# Fitting a nanobody to an acidic face of a SUKH-1 protein

The site on this SMI1/KNR4 family (SUKH-1) protein from Eubacteriales posed a mixed chemical problem. Acidic helical residues lay beside aromatic and aliphatic side chains and a glycine-rich loop, so a binder had to cover hydrophobic surface while accommodating carboxylates and exposed backbone.

Target sequence: MWAKFDFNDPYEGEIIESINNIPIPVEYIDFMKKHNGGEGDTGKSWLLLYPFEELVEINEDYQEYLKDGFIIGSNGGGELFGINGDGKYFIVPDIVEEEYLTVIGNSIENLPEDINRYWSNQ

Starting nanobody: EVQLQESGGGLVQAGGSLRLSCAASGRTFLLYAMGWFRQAPGKEREFVAEISYFRDITYYADSVKGRFTISRDNAKNTVYLQMNSLKPEDTAVYYCAARREGLPDPVYWGQGTQVTVSS

Co-folded model of the target and the binder:
Amino acid sequence: MWAKFDFNDPYEGEIIESINNIPIPVEYIDFMKKHNGGEGDTGKSWLLLYPFEELVEINEDYQEYLKDGFIIGSNGGGELFGINGDGKYFIVPDIVEEEYLTVIGNSIENLPEDINRYWSNQ
Amino acid sequence: EVQLQESGGGLVQAGGSLRLSCAASGRTFLLYAMGWFRQAPGKEREFVAEISYFRDITYYADSVKGRFTISRDNAKNTVYLQMNSLKPEDTAVYYCAARREGLPDPVYWGQGTQVTVSS
Repeated sequence: MWAKFDFNDPYEGEIIESINNIPIPVEYIDFMKKHNGGEGDTGKSWLLLYPFEELVEINEDYQEYLKDGFIIGSNGGGELFGINGDGKYFIVPDIVEEEYLTVIGNSIENLPEDINRYWSNQ
Repeated sequence: EVQLQESGGGLVQAGGSLRLSCAASGRTFLLYAMGWFRQAPGKEREFVAEISYFRDITYYADSVKGRFTISRDNAKNTVYLQMNSLKPEDTAVYYCAARREGLPDPVYWGQGTQVTVSS
């Protein structure tokens, strides 16, 4: 639930459509045009969602570790969140490697709830 | 891209203090965990301290807890290591480092600054 998030202002910069040749879902772009990231408490986790304009530079560091995805956020405690080539949202709860990715959802609107469900099932 | 430059090293007597500074340049300074490592002659580089890029969470090696304090000044793009109660075993080249969360090793390193603690 996004209701408790401290959102940044809407993104008004250049629209890119892929990160590391992975398509960015249109629904994610539309979300960032209204809310350019921010941070908040999902209920079971903190969530920092990176500003859209930072994604390219941030993901240069992950390029050799993630072949089919890119990182969009963090909980500040070592877990990262991302989007894969199928447009699904995932969590990486340890060191970033393809084999440790767990798909948790399929839309940015549900991401806080999907994160909470992930932790409830651990 | 981040570039790191350390300063503040030098020669100091045991029990003394030094403050190291690390000036960072780059658009995304606020999005890296910033840290300090050190390497004594003939030894492997070892972790000293780290401060998270948000929420200012700090971590310290056991050997420096209570004596060293890491902090950051985001307005100046600078990270500090306050070193108190220095011991001869703290003698090393100290490196500023930037680590991307989720990766085990720093992505960027400074050139290092020498700290020498005489007994």

All structures were generated by modelling, and effects on binding were predicted from them rather than measured. Each variant was made from the running best, and numbering is sequential along each chain, with no antibody scheme applied.

## CDR1 and CDR2 around target Y50

Y53H, in the binder's CDR2, was predicted to be harmless but no help, and was not kept. The tyrosine had rested against target L48, whereas histidine hydrogen-bonded to target Y50. Elsewhere, binder E1 and V107 lost their contacts, so gains and losses may have cancelled.

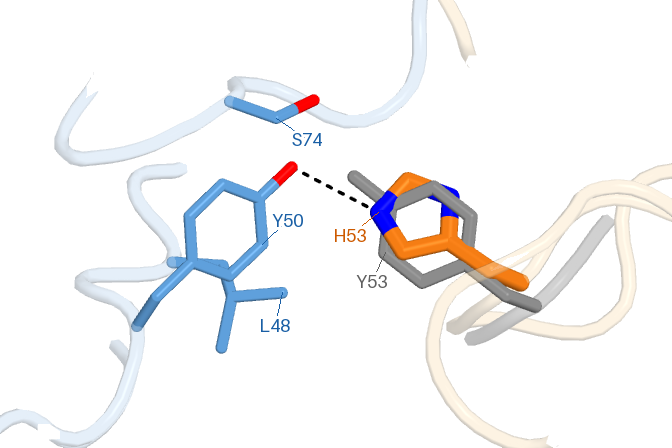
Y53H is shown with target L48, Y50 and S74, the old side chain in gray, the new one in orange and target residues in blue. Each close-up shows one of several predicted models, with close polar atoms joined by dashes; some don't hold up in repeat predictions, and the text doesn't count them.

With L31A in CDR1 and S52Y in CDR2, predicted affinity increased, and the pair became the running best. Binder position 31 exchanged contacts with target E54 and I58 for one with Y50. Binder S52 had lacked a steady partner, but tyrosine lay against target G76, G77 and G78, where the absence of side chains lets a flat ring approach the backbone. Neither mutation was tested alone, so the credit could not be divided.

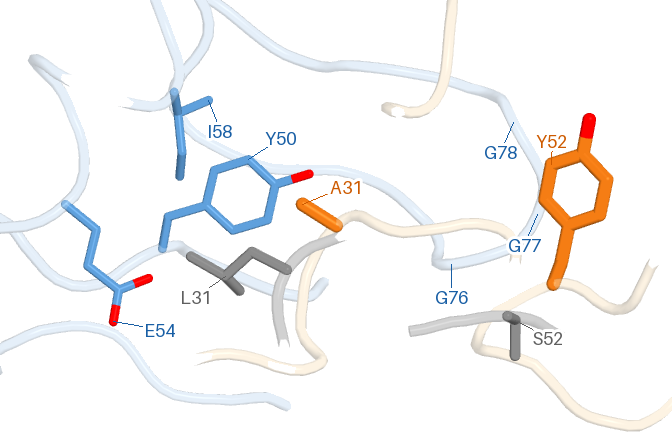
L31A and S52Y are shown with target Y50, E54, I58 and G76 to G78.

Combining A31G with R100A in CDR3 left computed binding about level, and neither was retained. Glycine only grazed target Y50 and Y62, while alanine kept the arginine's contact with target Y62 but lost I58 and the salt bridge to D61. Binder R27 formed its own bridge to that aspartate, perhaps compensating.

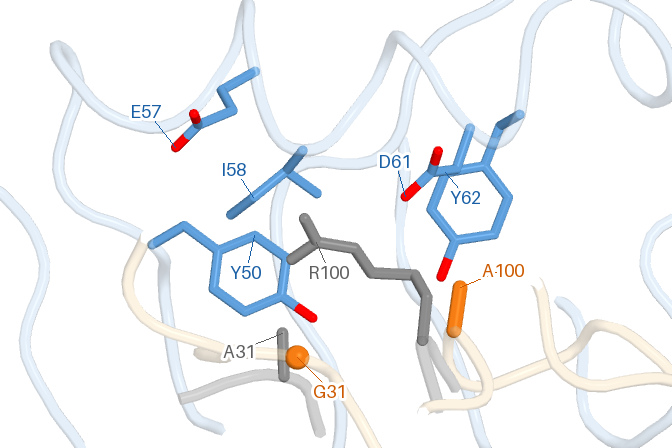
A31G and R100A appear with target Y50, E57, I58, D61 and Y62.

F54L in CDR2 made little difference to predicted affinity and was set aside. Leucine preserved the packing against target W46 and G76 and added L48, although the main-chain hydrogen bond to G76 disappeared. In this setting, a smaller hydrophobic residue seemed adequate.

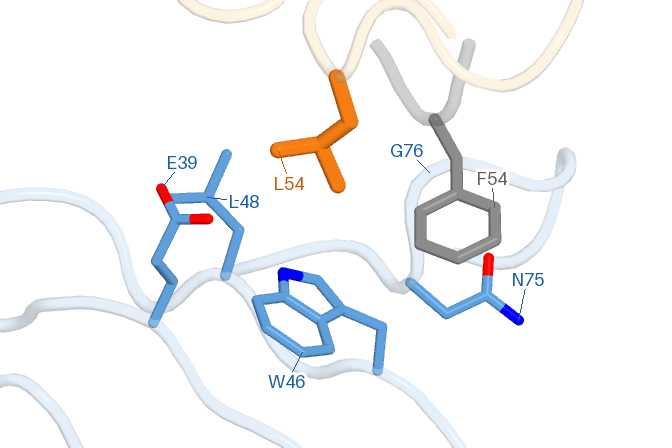
F54L is shown among target E39, W46, L48, N75 and G76.

## CDR3 between the glycine-rich loop and target D61

The modelled interaction got weaker with E101Y, which was dropped. The binder's glutamate had hydrogen-bonded to target S74 and the backbone of G78. Tyrosine kept the main-chain bond to target Y62 and reached L80, but made neither of those other bonds, suggesting that extra packing was a poor substitute for a compact polar group.

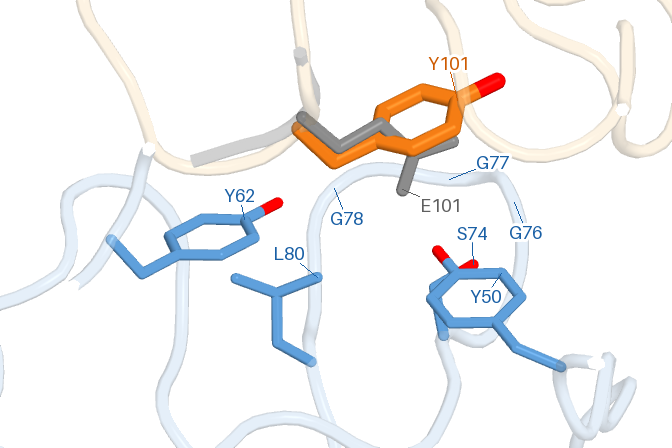
E101Y is shown with target Y62, S74, G76, G78 and L80.

P106I was predicted to be helpful and joined the running best. Proline had made no lasting contact, whereas isoleucine leaned against target D61, and binder E101 lost its bond to target G78. The benefit could have come from the new packing or from freeing the backbone of proline's ring.

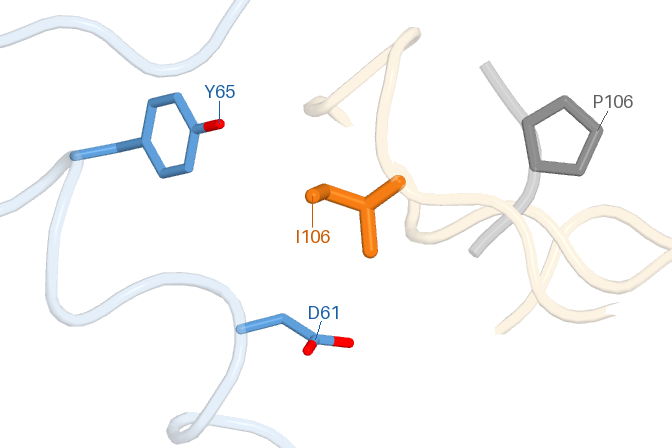
P106I appears beside target D61 and Y65, with the old binder superimposed on the new pose.

Computed binding went down with D105E, so aspartate stayed. Neither side chain engaged the target steadily. Binder Y52 lost its contact with target G76, but the contacts offered no direct explanation for the cost of one extra methylene.

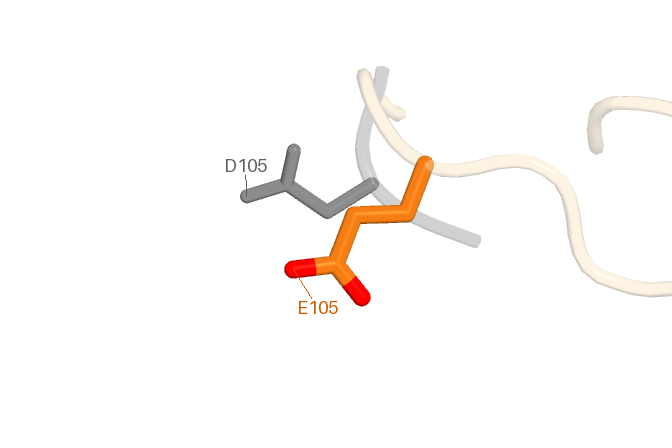
D105E is shown with no target residue near enough to draw.

## The loops along the helical and strand surfaces

L30S in CDR1, together with F54L, lowered predicted affinity and was not carried forward. Binder L30 had packed against target Y50 in the running best, and serine touched L48 instead. Leucine at binder position 54 preserved the contacts with target W46 and G76, including the backbone hydrogen bond, which cast suspicion on the serine.

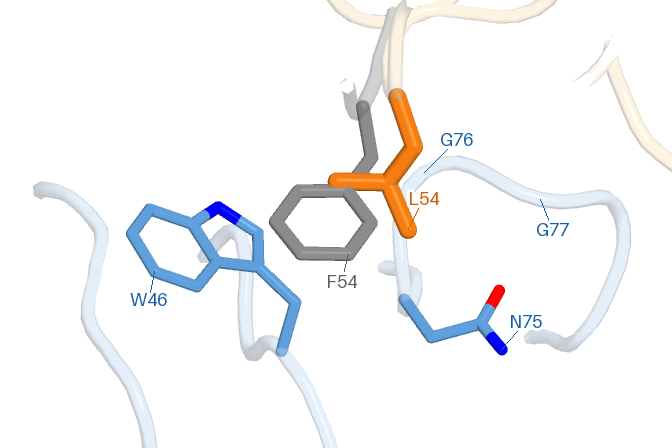
F54L is shown with target W46, N75, G76 and G77.

L30S alone was predicted to be harmful and was also rejected. Serine merely brushed target L48 and Y50, probably being too short and polar to replace leucine against the aromatic ring. This mutation was therefore enough to cause a loss without F54L.

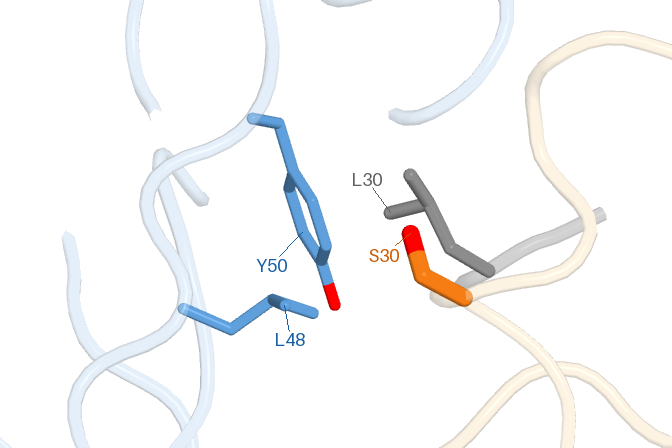
L30S appears next to target L48 and Y50.

With L30M and the CDR3 mutation G102K, the modelled interface deteriorated, and the running best stood. Methionine kept the contact with target Y50 and added L48. Lysine hydrogen-bonded to the backbone of target G78, P93 and D94, but the glycine's main-chain bond to target V96 was lost. That backbone pairing may have mattered more than the new contacts, although the two mutations were not separated.

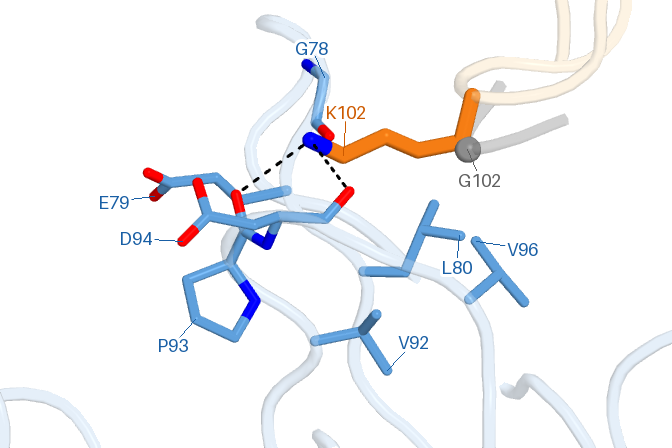
G102K is shown with target G78, L80, P93, D94 and V96.

Pairing T28H in CDR1 with Y108K in CDR3 sent computed binding sharply down, and both were discarded. Threonine had simply touched target E57, whereas histidine hydrogen-bonded to E54 and E57 and reached I58. Binder Y108 had packed against target D61 and hydrogen-bonded to it, but lysine found no stable partner despite its complementary charge. Losing the tyrosine was a plausible but unproven cause.

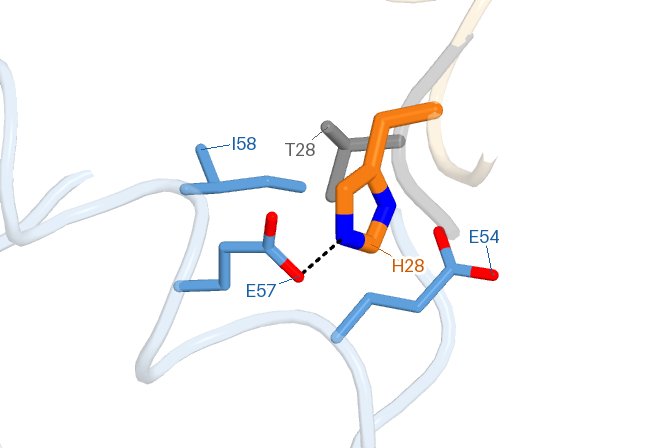
T28H appears with target E54, E57 and I58.

F54G was predicted to be roughly neutral and was not adopted. Removing the ring gave up the contacts with target W46 and G76, leaving only a glancing approach to E39. Binder R55 and I57 settled against target G76 and G77 respectively, so CDR2 seemed able to compensate.

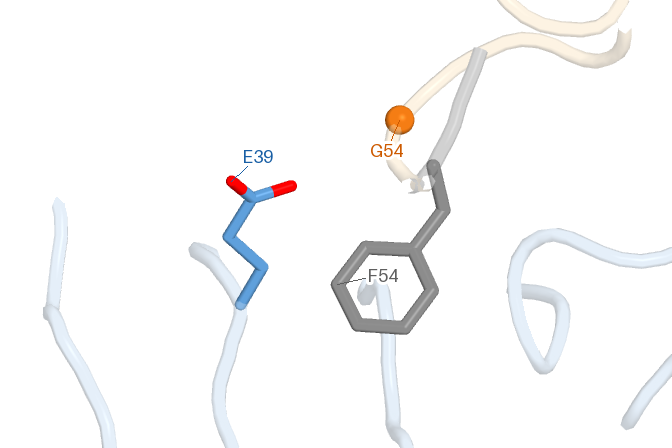
F54G is shown near target E39, with the old binder overlaid on the new pose.

Predicted affinity decreased with P104N and Y108R in CDR3, and neither was kept. Asparagine retained the proline's contact with target I95, while arginine lost the tyrosine's hold on target D61. Positive charge again appeared not to replace the aromatic residue, though neither substitution at binder position 108 was tested alone.

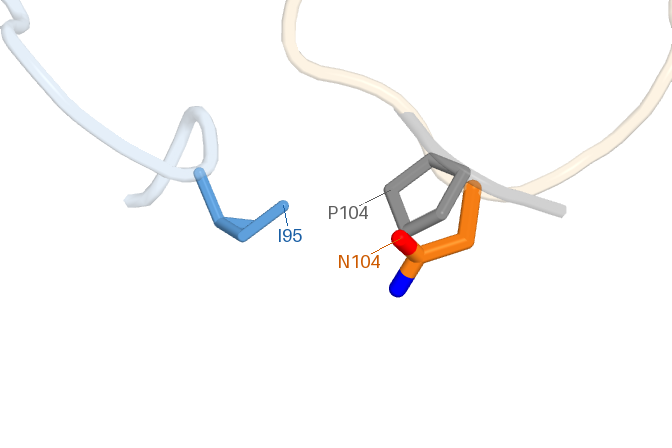
P104N appears beside target I95.

## CDR2 and CDR1 from target W46 to I58

D56G in CDR2 improved the modelled interface and entered the running best. Neither aspartate nor glycine made a steady target contact, so the contacts did not explain the gain. Glycine may have eased the loop's conformation, or removing a negative charge may have reduced repulsion from the acidic target.

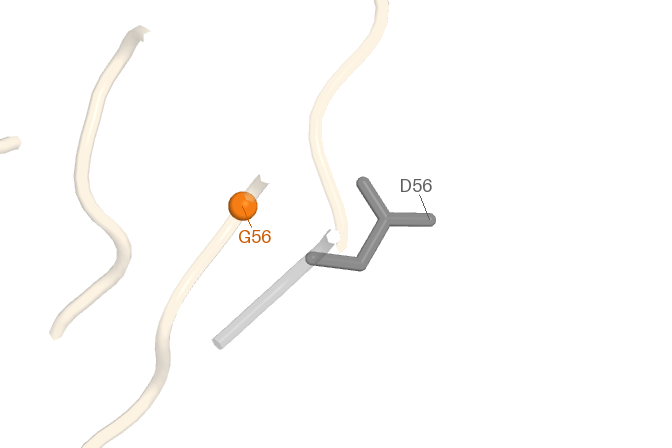
D56G is shown without target residues, as none lies close enough.

On this background, F54L made the modelled interaction much weaker, and phenylalanine stayed. The ring had by now spread across target E39, W46, L47, L48, N75 and G76, and leucine failed to reach E39 and L47. Since leucine and even glycine had been tolerated earlier, the ring seemed to have become important only in the setting created by D56G.

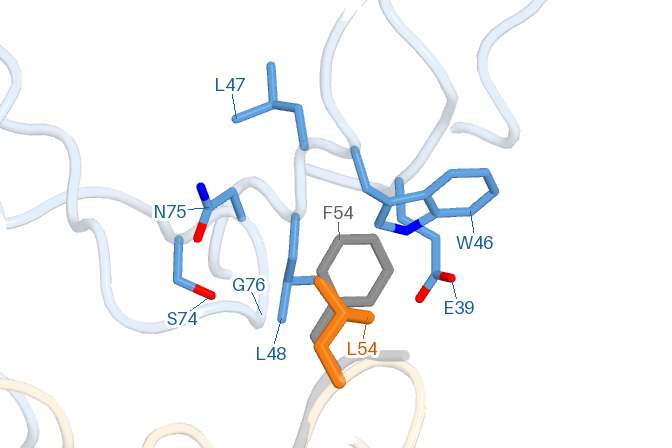
F54L is shown with target E39, W46, L47, L48, N75 and G76.

L30S, made on the same running best, caused a large decrease in predicted affinity and was rejected. Leucine had spanned target Y50, E54 and I58, while serine held none of them. Binder F54 also lost target E39, L47 and N75, suggesting that CDR1 packing helped to seat CDR2.

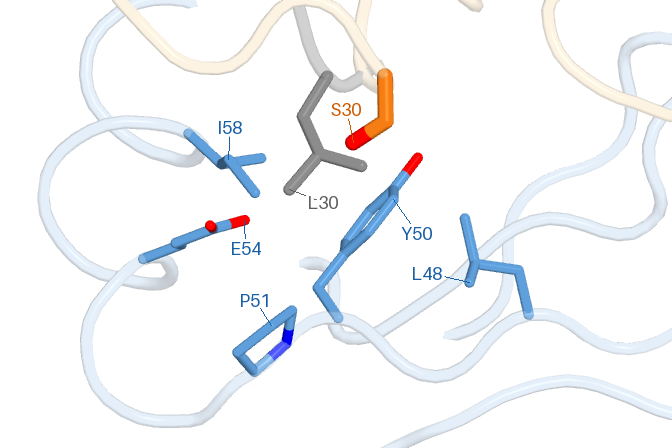
L30S appears with target L48, Y50, P51, E54 and I58.

## The interface as a whole

The best design overall carried L31A, S52Y, D56G and P106I. Its computed binding was far better than that of the starting nanobody, and its interface was predicted with confidence.

Final sequence: EVQLQESGGGLVQAGGSLRLSCAASGRTFLAYAMGWFRQAPGKEREFVAEIYYFRGITYYADSVKGRFTISRDNAKNTVYLQMNSLKPEDTAVYYCAARREGLPDIVYWGQGTQVTVSS

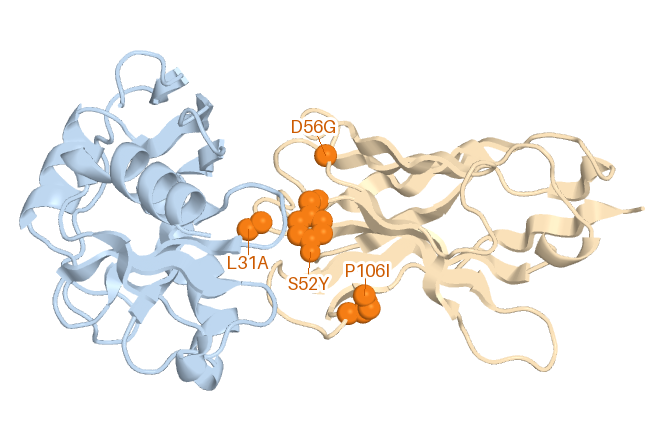
The whole final complex is shown with the target in pale blue, the binder in pale orange and the side chains that differ from the start as orange spheres.

The predictions favored hydrophobic anchors at two binder positions: leucine at 30, against target Y50, E54 and I58, and, once glycine occupied 56, phenylalanine at 54, over the target's W46 to L48 strand. They also favored a small residue at binder position 31 paired with tyrosine at 52, which in the final model hydrogen-bonded to target D94.

Binder R27 and R100 met the helical carboxylates, both pairing with target E57 and R100 also with D61, although R100 had been dispensable in one double mutant. In CDR3, the backbones of E101 and G102 bonded to target Y62 and V96 respectively, L103 covered target D61, Y62 and Y65, and P104 met target I95. Isoleucine was preferred to proline at binder position 106, though its direct contact did not persist.

The predictions argued against serine at binder position 30, tyrosine at 101, glutamate at 105 and leucine at 54 alongside G56. Less certainly, they disfavored basic residues at 102 and 108: on this acidic surface, preserving close packing and backbone pairing looked more useful than adding positive charge.